The target was uroporphyrin-III C-methyltransferase: MFKVQRIYDFKPTEQECAVFVDRLYPRGVTKEKFSRCRWLKEVCPSRELRRFYHENPQQNYPEFVLRYRSELTNAAQRQALAELKRLEKRHSHITLLTAVKDVRHSHIPVLLQALADSE

The starting antibody Fv, numbered sequentially along each chain, was: VH: QVQLVESGGGVVRPGRSLRLSCAASGFTFSNYSMNWVRQAPGKGLEWVAYISAGLGTKYYRDSVKGRFTISRDDSKNTLYLQMNSLRTEDTAVYYCARETVRGDSGDPGDAATYVWGLGTTVTVSS VL: DIVMTQSPLSLSVTPGEPASISCRSSQSLLDKYGDNYLDWYLQKPGHSPQLLIYLASNRASGVPDRFSGSGSGTEYTLKISRVEAEDVGVYYCMQDFALTYTFGQGTKLEIK

Backbone model:
């Protein structure tokens, strides 16, 4: 089972398995707290695609979704999706951590759909 | 009380079908991944199939792929195993098992002896 | 599939004495995060299996501390420091490293 939470609300003693799925280190999170979760950068949008989105988030989001979905079909990204699925099977519950404020207009919905579509 | 109760076992001829059910109670069924595990007479344990919580991702042992289908109905707190094209080597007691959350969850449903059902017997013979 | 090999397959123990069961996997069960995906189960006569140990060394809730697990990679051990009459049954190791779970053959523990 995959859950989504902002890393700023994360209480490490309450979670068995948490995976941070943003590309950049989260601002204001101590190294001690961040050490309590795993970091899987390979499922993140490319630096180029992230820059494209942030230039105009609302206008660029539809194209961001299509391009990110395409990036997730590459070999390295498929391996990272398979890693998340293995972790889910091993731990039963996986919390996907993000620093993003507006989760609904981020990479997270696309990542969740890719996990639903993958075997 | 955490409880798993299997049903639907029986005696059938090779090539026939059976549907096993597992009724769950005493915990939030939709939060837990589920398994079927079987044990042939006088033999060891053999994992059969898995279904995840939430997404419903399914995995099968190779010998049952294409013949067996695991499914769940979270509104009825029920796990299913549809077994088609049954073979004599499928003869076993079939257990329904809840995935244990790893670590110190504090969930009273993590008590070891209530994570597995008592089993239902499937006999495939001519 | 990952092959799990237990030894011994049968064990006869005097009450109060220690017991040790080995489990070997055909490939490493250690992930890149340092977890060993090996569980131990006990099936008592006439009962369904119960979880004893998860992640190689952690006791499940309600399991007595005379049970301990150890090992890493491809070799794992279950130890009972002082066997009691209620410990009779068949012990299984199981790997959940792969998407397809596999059990060892089982080790039958009996009281002398």
């Amino acid at each position: 089972m995959f859950k989504v939470q902002r890393i700023y609300d994360f209480k490490p003693t309450e979670q068995e398995c948490a995976v941070f799925v943003d590309r950049l280190y989260p601002r204001g999170v101590t190294k001690e707290k961040f050490s309590r979760c795993r970091w899987l950068k390979e499922v993140c949008p490319s630096r180029e695609l992230r820059r494209f989105y942030h230039e105009n988030p609302q206008q660029n989001y539809p194209e961001f979704v299509l391009r990110y979905r395409s990036e997730l079909t590459n070999a390295a990204q498929r391996q990272a999706l398979a890693e998340l699925k293995r972790l889910e099977k091993r731990h039963s519950h996986i919390t996907l951590l993000t620093a993003v404020k507006d989760v609904r207009h981020s990479h997270i919905p696309v990542l969740l759909q890719a996990l639903a579509d993958s075997e | 009380q955490v409880q798993l109760v299997e049903s639907g076992g029986g005696v059938v001829r090779p090539g026939r079908s059976l549907r096993l059910s597992c009724a769950a109670s005493g915990f939030t069924f939709s939060n837990y991944s589920m398994n079927w595990v079987r044990q042939a007479p006088g033999k060891g344990l053999e994992w059969v199939a898995y279904i995840s919580a939430g997404l419903g991702t399914k995995y099968y042992r190779d010998s049952v792929k294409g013949r067996f289908t695991i499914s769940r109905d979270d509104s009825k707190n029920t796990l299913y195993l549809q077994m088609n094209s049954l073979r004599t080597e499928d003869t076993a007691v079939y257990y329904c098992a809840r995935e244990t959350v790893r670590g110190d969850s504090g969930d009273p449903g993590d008590a070891a002896t209530y994570v597995w059902g008592l089993g239902t017997t499937v006999t495939v013979s001519s | 599939d990952i092959v799990m090999t237990q030894s011994p397959l049968s064990l006869s123990v005097t009450p109060g004495e220690p017991a040790s069961i080995s489990c070997r996997s055909s490939q490493s069960l250690l992930d890149k995060y340092g977890d060993n995906y090996l569980d131990w189960y006990l099936q008592k006569p006439g009962h369904s299996p119960q979880l004893l140990i998860y992640l190689a060394s952690n006791r499940a809730s309600g399991v007595p501390d005379r049970f301990s697990g150890s090992g890493s990679g491809t070799e794992y051990t279950l130890k009972i420091s002082r066997v009691e009459a209620e410990d009779v049954g068949v012990y299984y190791c199981m790997q959940d490293f792969a998407l397809t779970y596999t059990f060892g053959q089982g080790t039958k523990l009996e009281i002398k």

All structures were modelled, and every effect on binding came from a computed interface score rather than an experiment.

## Design 1

Light-chain Asp31Met + Tyr101Glu gave a poorer predicted binder than the starting design, which remained the incumbent. Asp31 had formed salt bridges with target Arg38 and Arg90, while Tyr101 had rested against target Lys89 and hydrogen-bonded to its backbone. The variant could not be placed reliably, so the lost charge and ring were only possible causes.

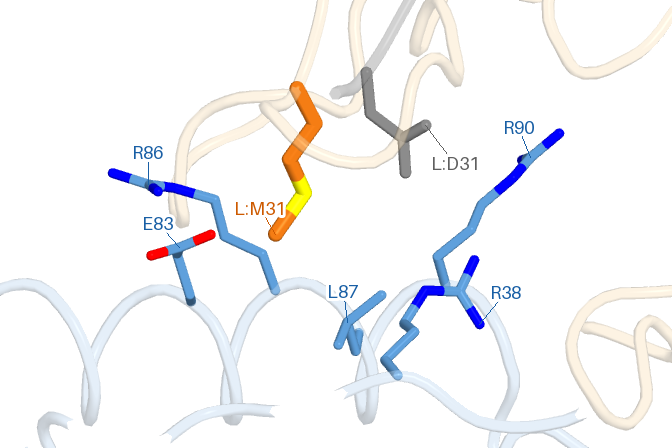
Light-chain Asp31Met is shown with the old side chain gray, the new one orange, and target residues including Arg38 and Arg90 blue. Throughout, dashed lines are the polar contacts of just the one model drawn; the text goes by what most predictions agree on, which may be fewer bonds.

## Design 2

Heavy-chain Tyr50Gln + light-chain Tyr33Glu was far inferior by the score. These tyrosines had lain against target Lys89 and Arg38, respectively. Aromatic rings offer broad surfaces to long basic side chains, and losing them may have hurt, although the new binding geometry was uncertain.

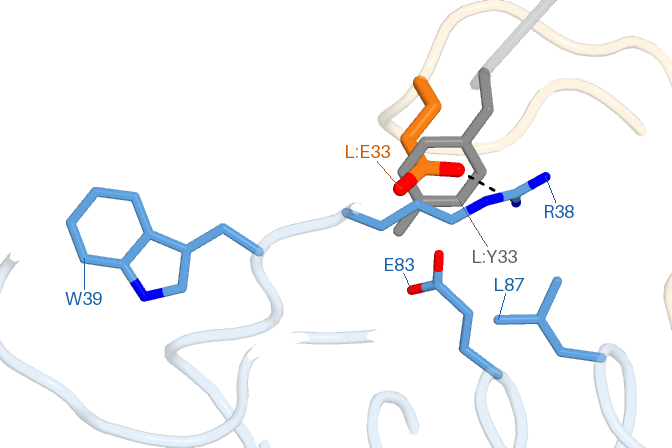
Light-chain Tyr33Glu appears with target Arg38, Trp39, Glu83 and Leu87.

## Design 3

Heavy-chain Glu99Leu + Asp104Asn + light-chain Leu55Asp produced a far better predicted binder. Two positions without steady contacts gained them: light-chain Asp55 formed a salt bridge with target Arg90, and heavy-chain Asn104 met target His93 and made a backbone hydrogen bond with target Ser92. Heavy-chain Leu99, like the glutamate before it, only grazed target Lys89.

The antibody also shifted. Heavy-chain Thr100 settled against target His91 and Ser92, and heavy-chain Val101 bonded backbone to backbone with target Arg90. Some contacts disappeared, including the salt bridge from light-chain Asp31 to target Arg38. The new charge pair and closer CDR-H3 fit plausibly outweighed those losses, but no replacement could be credited alone. All three were carried forward in the new incumbent.

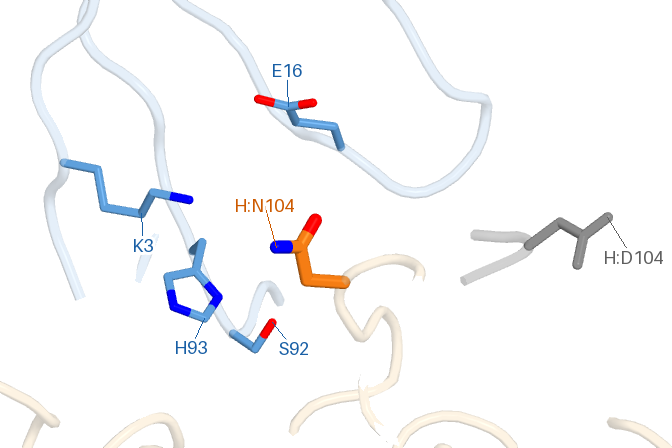
Heavy-chain Asp104Asn is shown near target Ser92 and His93, with the old binder laid onto the new pose.

## Design 4

Heavy-chain Ala53Lys + Tyr59Lys + light-chain Asp35Ala was a much poorer predicted binder than that incumbent. Both lysines found hydrogen bonds to the target backbone, but Ala35 could not keep the aspartate's salt bridges to target Arg38 and Arg90. Ala53's contact with target Met1 vanished, as did those of heavy-chain Leu55 with target Phe2 and Leu115. The added bonds apparently did not repay the lost charge pairing and hydrophobic packing.

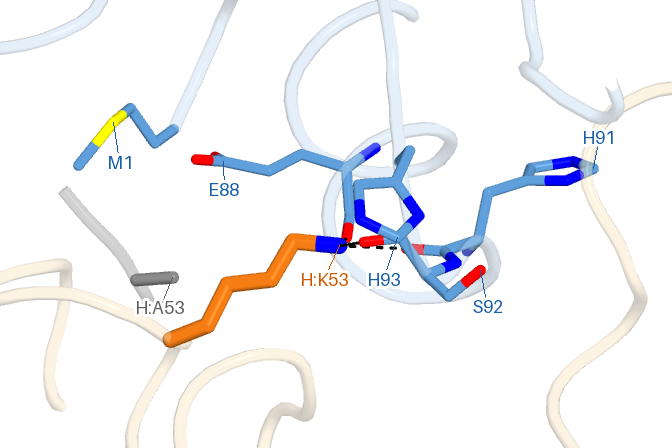
Heavy-chain Ala53Lys appears with target Met1, Glu88, His91 and Ser92.

## Design 5

With heavy-chain Ser30Tyr + Arg102Leu + Ser105Tyr, the design was inferior by the score. Arg102 had leaned on target His91 and shared backbone hydrogen bonds with target Arg90 and Ser92, whereas leucine made only glancing contact. Tyr105 reached target Thr13, and Tyr30 stayed marginal. A looser hold at position 102 may have outweighed the gains elsewhere.

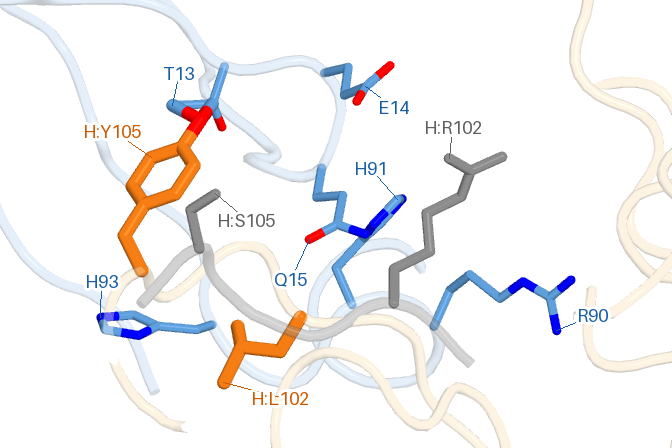
Heavy-chain Arg102Leu + Ser105Tyr is drawn with target Thr13, Gln15, Arg90 and His91.

## Design 6

Heavy-chain Thr100Val + Arg102Val + light-chain Tyr101Asp made a far poorer predicted binder. Thr100 had touched target Arg90, His91 and Ser92, but valine kept only Ser92. Val102 met target Gln15 and lacked the arginine's backbone bonds. Asp101 gained a salt bridge to target Lys89, yet light-chain Ala98 and Leu99 lost their backbone hydrogen bonds with that lysine. One new charge pair seemed insufficient compensation.

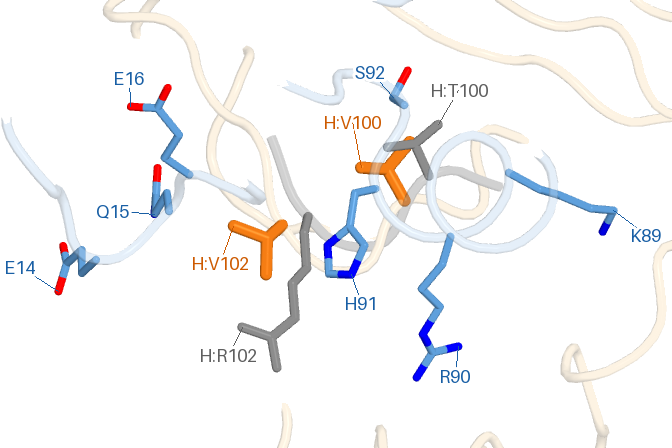
Heavy-chain Thr100Val + Arg102Val appears with target Gln15, Arg90, His91 and Ser92.

## Design 7

By the score, light-chain Asp96Ser + Phe97Gln + Leu99Tyr was greatly inferior. In the incumbent's CDR-L3, Phe97 had packed against target Arg86 and Leu99 against target Lys85, while Asp96 sat at the edge of this basic helix. Disturbing that fit was a plausible cause, but no dependable pose emerged to confirm it.

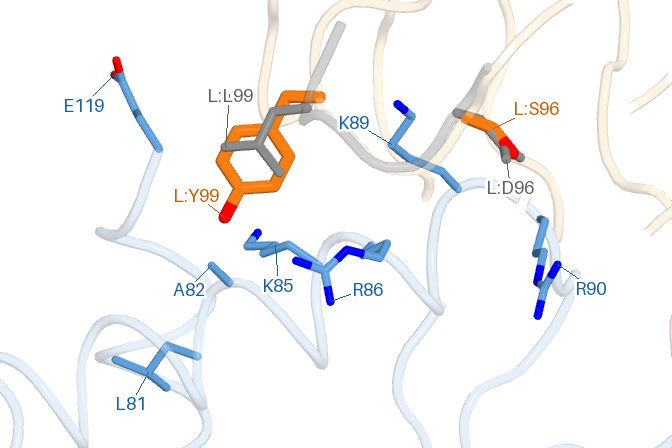
Light-chain Asp96Ser + Leu99Tyr is laid onto the incumbent's pose near target Lys85, Arg86, Lys89 and Arg90.

## Design 8

Heavy-chain Ser52Glu + light-chain Tyr37Arg yielded a much poorer predicted binder. Ser52 had brushed target Glu88, and Tyr37 had supported target Arg86 and Arg90. Each replacement risked bringing like charges together, and the second also removed a packing ring. The modelled complex was too uncertain to show the new contacts.

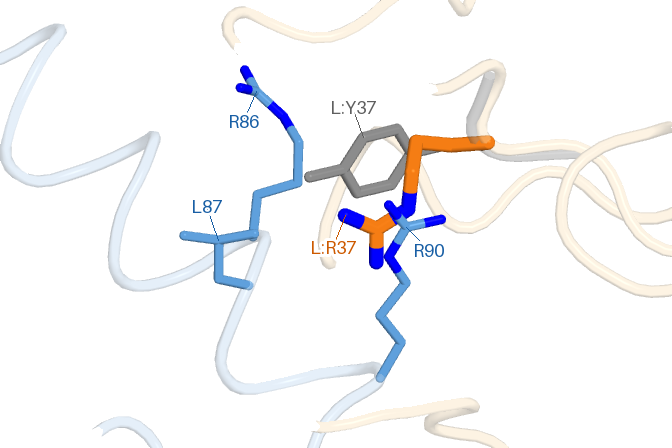
Light-chain Tyr37Arg is overlaid on the incumbent's pose beside target Arg86, Leu87 and Arg90.

## Design 9

Light-chain Asn36Gln + Tyr37Arg + Asp55Arg proved far inferior by the score. Asn36 had made no lasting contact, but Tyr37 and Asp55 had both engaged target Arg90, through packing and a salt bridge respectively. Two arginines would be expected to repel that residue, although the variant had no trustworthy pose.

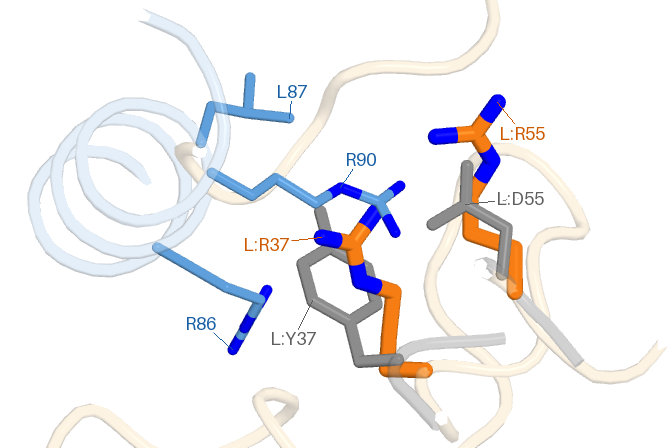
Light-chain Tyr37Arg + Asp55Arg is laid onto the incumbent's pose with target Arg86, Leu87 and Arg90.

## Design 10

Combining heavy-chain Ser52Glu + Gly103Leu + light-chain Leu99Glu gave a far poorer predicted binder. Glu52 formed a salt bridge with target Lys85 but also approached the like charge of target Glu88. Glu99 lost the leucine's packing on target Lys85 and its backbone bond with target Lys89, while Leu103 added little. Heavy-chain Ala53 and Leu55 also lost hydrophobic contacts, suggesting that the disturbance spread along CDR-H2.

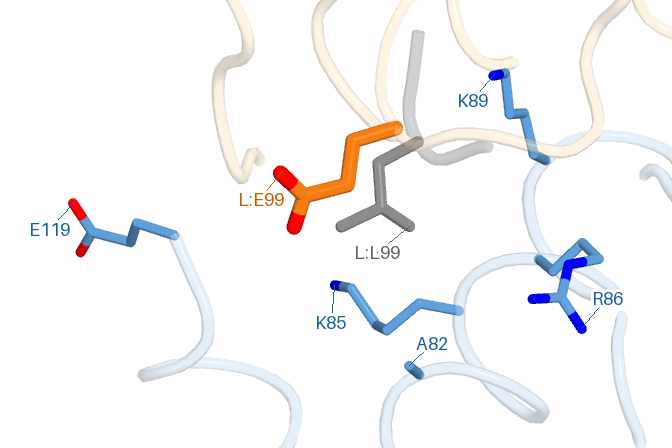
Light-chain Leu99Glu appears with target Lys85, Arg86 and Lys89.

## Design 11

Heavy-chain Thr100Val + light-chain Lys32Ile + Phe97Leu was greatly inferior by the score. Lys32 had paired with target Glu42 and Glu83, which uncharged isoleucine could not do. The other replacements removed a hydroxyl near target Ser92 and a ring against target Arg86. Any of these might have mattered, and the new contacts remained unresolved.

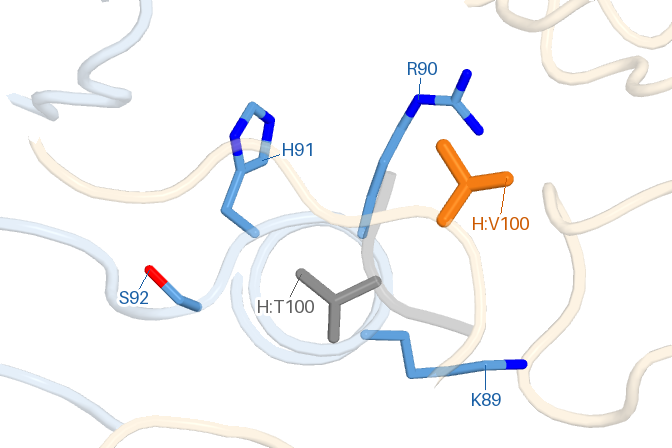
Heavy-chain Thr100Val is drawn with target Lys89, Arg90, His91 and Ser92.

## Design 12

Heavy-chain Leu99Thr + Arg102His + light-chain Tyr33Ile was a much poorer predicted binder. Leu99 had hardly touched the target, but Arg102 had engaged target residues 90 to 92, and Tyr33 had packed against target Arg38 and hydrogen-bonded to target Glu83. Isoleucine offered neither ring nor hydroxyl, though without a reliable pose the cause stayed open.

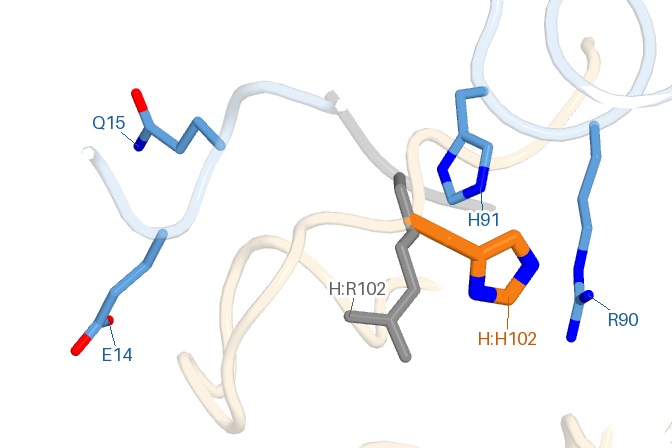
Heavy-chain Arg102His appears with target Glu14, Gln15, Arg90 and His91.

## Design 13

Light-chain Phe97Pro + Thr100Ile + Tyr101Thr came out inferior by the score. Pro97 gave up the packing and backbone bond with target Arg86, and Ile100 lost a backbone bond with target Lys89. Thr101 hydrogen-bonded to that lysine in place of the tyrosine's packing. Heavy-chain Val101 and Arg102 also lost their backbone bonds to target Arg90, so the cost may have involved both chains.

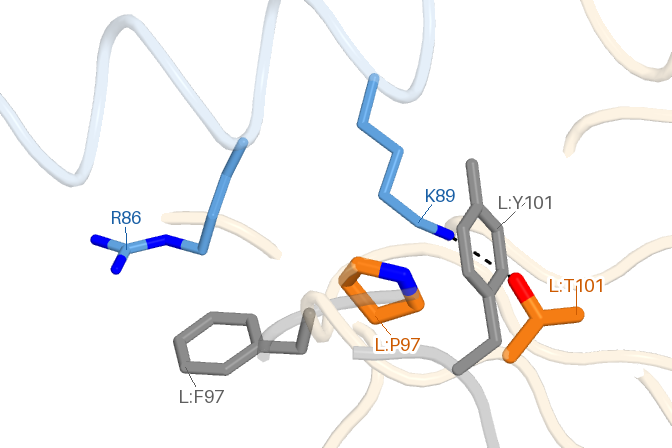
Light-chain Phe97Pro + Tyr101Thr is shown with target Arg86 and Lys89.

## Design 14

Heavy-chain Tyr32Asn + Gly103His + light-chain Tyr33Asn made a far poorer predicted binder. His103 engaged target Ser92 and His93 where glycine had scarcely reached. However, Asn32 retained little of the tyrosine's contact with Ser92, Asn33 kept target Arg38 but lost Glu83, and heavy-chain Asn104 stopped packing against target His93. Shortening two tyrosines may have cost more than the histidine supplied.

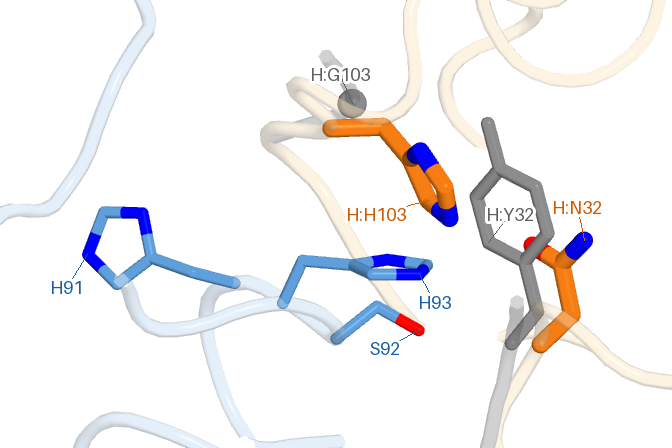
Heavy-chain Tyr32Asn + Gly103His appears with target His91, Ser92 and His93.

## Design 15

The score rated light-chain Tyr37Asp + Phe97Leu far inferior. Both rings had rested against target Arg86, and Tyr37 also against target Arg90. Aspartate might seem a natural partner for arginines, but the result suggested that the aromatic surfaces were hard to replace. The variant's placement was too doubtful to check this.

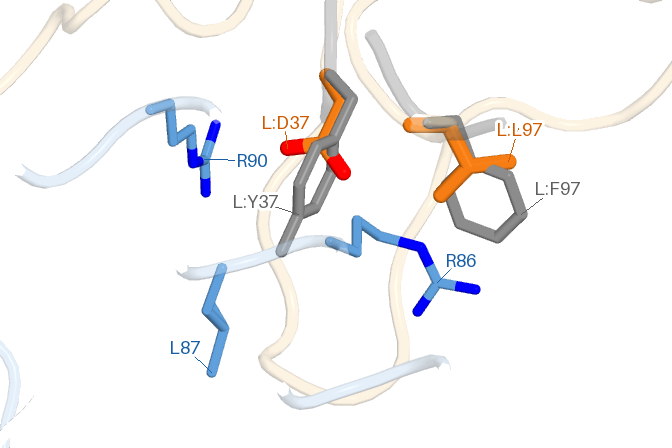
Light-chain Tyr37Asp + Phe97Leu is overlaid on the incumbent's pose near target Arg86, Leu87 and Arg90.

## Design 16

Light-chain Tyr37Pro + Phe97Asp was a much poorer predicted binder. Pro37 kept contact with target Arg90 but not Arg86, which Asp97 only skimmed. Farther away, heavy-chain Arg102 lost its backbone bonds and light-chain Lys32 its salt bridge to target Glu83. This again fitted a preference for rings beside target Arg86, although neither position was tested alone.

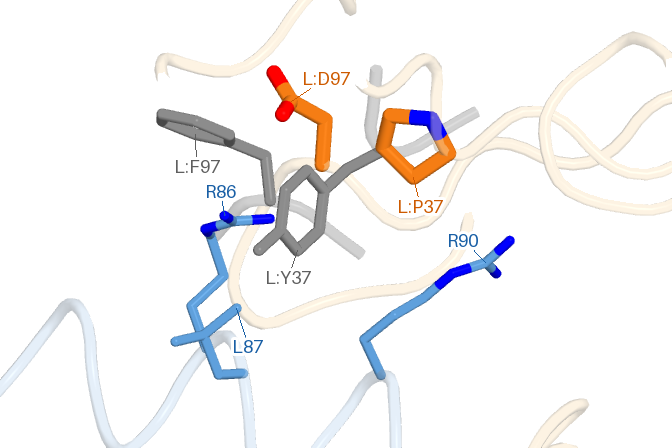
Light-chain Tyr37Pro + Phe97Asp is drawn with target Arg86, Leu87 and Arg90.

## Design 17

Light-chain Lys32Arg + Leu99Pro was superior by the score and became the incumbent. Arg32 preserved the salt bridges to target Glu42 and Glu83. Pro99 kept the backbone hydrogen bond with target Lys89 but dropped the packing on target Lys85. These contacts did not explain the gain; arginine's broader charged group or proline's stiffening of the loop might have contributed.

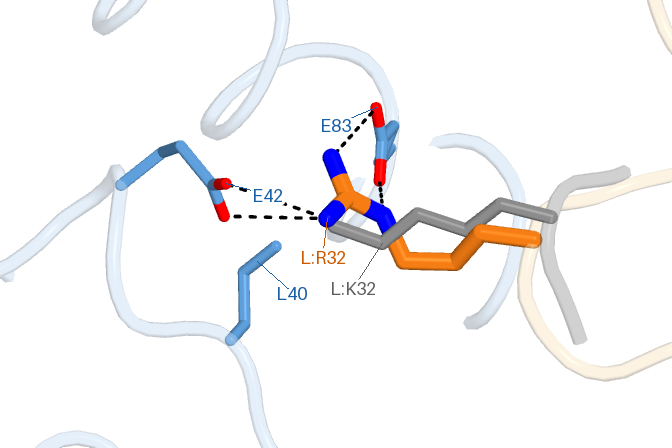
Light-chain Lys32Arg appears with target Leu40, Glu42 and Glu83.

## What the predictions favored

Design 17 ranked best overall and was a far better predicted binder than the start. It carried heavy-chain Glu99Leu + Asp104Asn and light-chain Lys32Arg + Leu55Asp + Leu99Pro.

Its sequence was: VH: QVQLVESGGGVVRPGRSLRLSCAASGFTFSNYSMNWVRQAPGKGLEWVAYISAGLGTKYYRDSVKGRFTISRDDSKNTLYLQMNSLRTEDTAVYYCARLTVRGNSGDPGDAATYVWGLGTTVTVSS VL: DIVMTQSPLSLSVTPGEPASISCRSSQSLLDRYGDNYLDWYLQKPGHSPQLLIYDASNRASGVPDRFSGSGSGTEYTLKISRVEAEDVGVYYCMQDFAPTYTFGQGTKLEIK

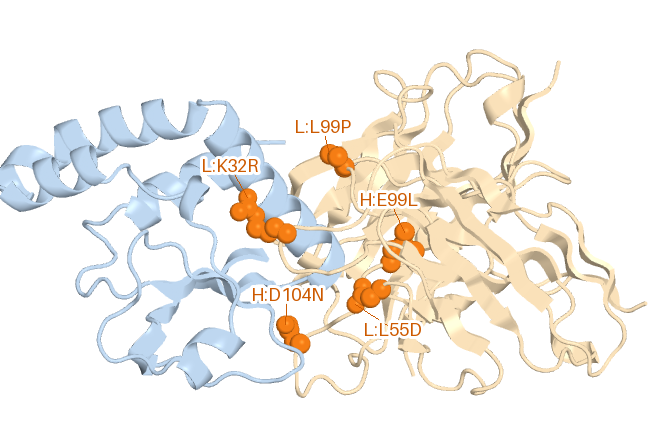
The whole final complex is shown with the target pale blue, the binder pale orange, and side chains differing from the start as orange spheres.

The predictions favored surrounding the target's basic helix with both acids and aromatic rings. In the confidently modelled final complex, light-chain Asp39, Asp55 and Asp96 all paired with target Arg90. Light-chain Tyr37 and Phe97 lay against target Arg86, while light-chain Tyr101 and heavy-chain Tyr50 met target Lys89, which also made backbone hydrogen bonds with light-chain Ala98 and Pro99. Nearby charges were matched locally: light-chain Asp35 faced target Arg38, beside the ring of light-chain Tyr33, and a basic residue at light-chain position 32 faced target Glu42 and Glu83.

On the heavy chain, the favored designs kept small Ala53 against target Met1 and hydrophobic Leu55 against target Phe2, Leu115 and Ala116. Heavy-chain Tyr32, Thr100, Val101, Arg102 and neutral, polar Asn104 followed the target from Arg90 to His93.

Because replacements always came in groups, these preferences remained inferences. Together, the predictions argued against trading interface rings for smaller or charged residues, placing like charges beside target Glu88 or Arg90, and gaining a polar contact at the expense of existing packing and backbone hydrogen bonds.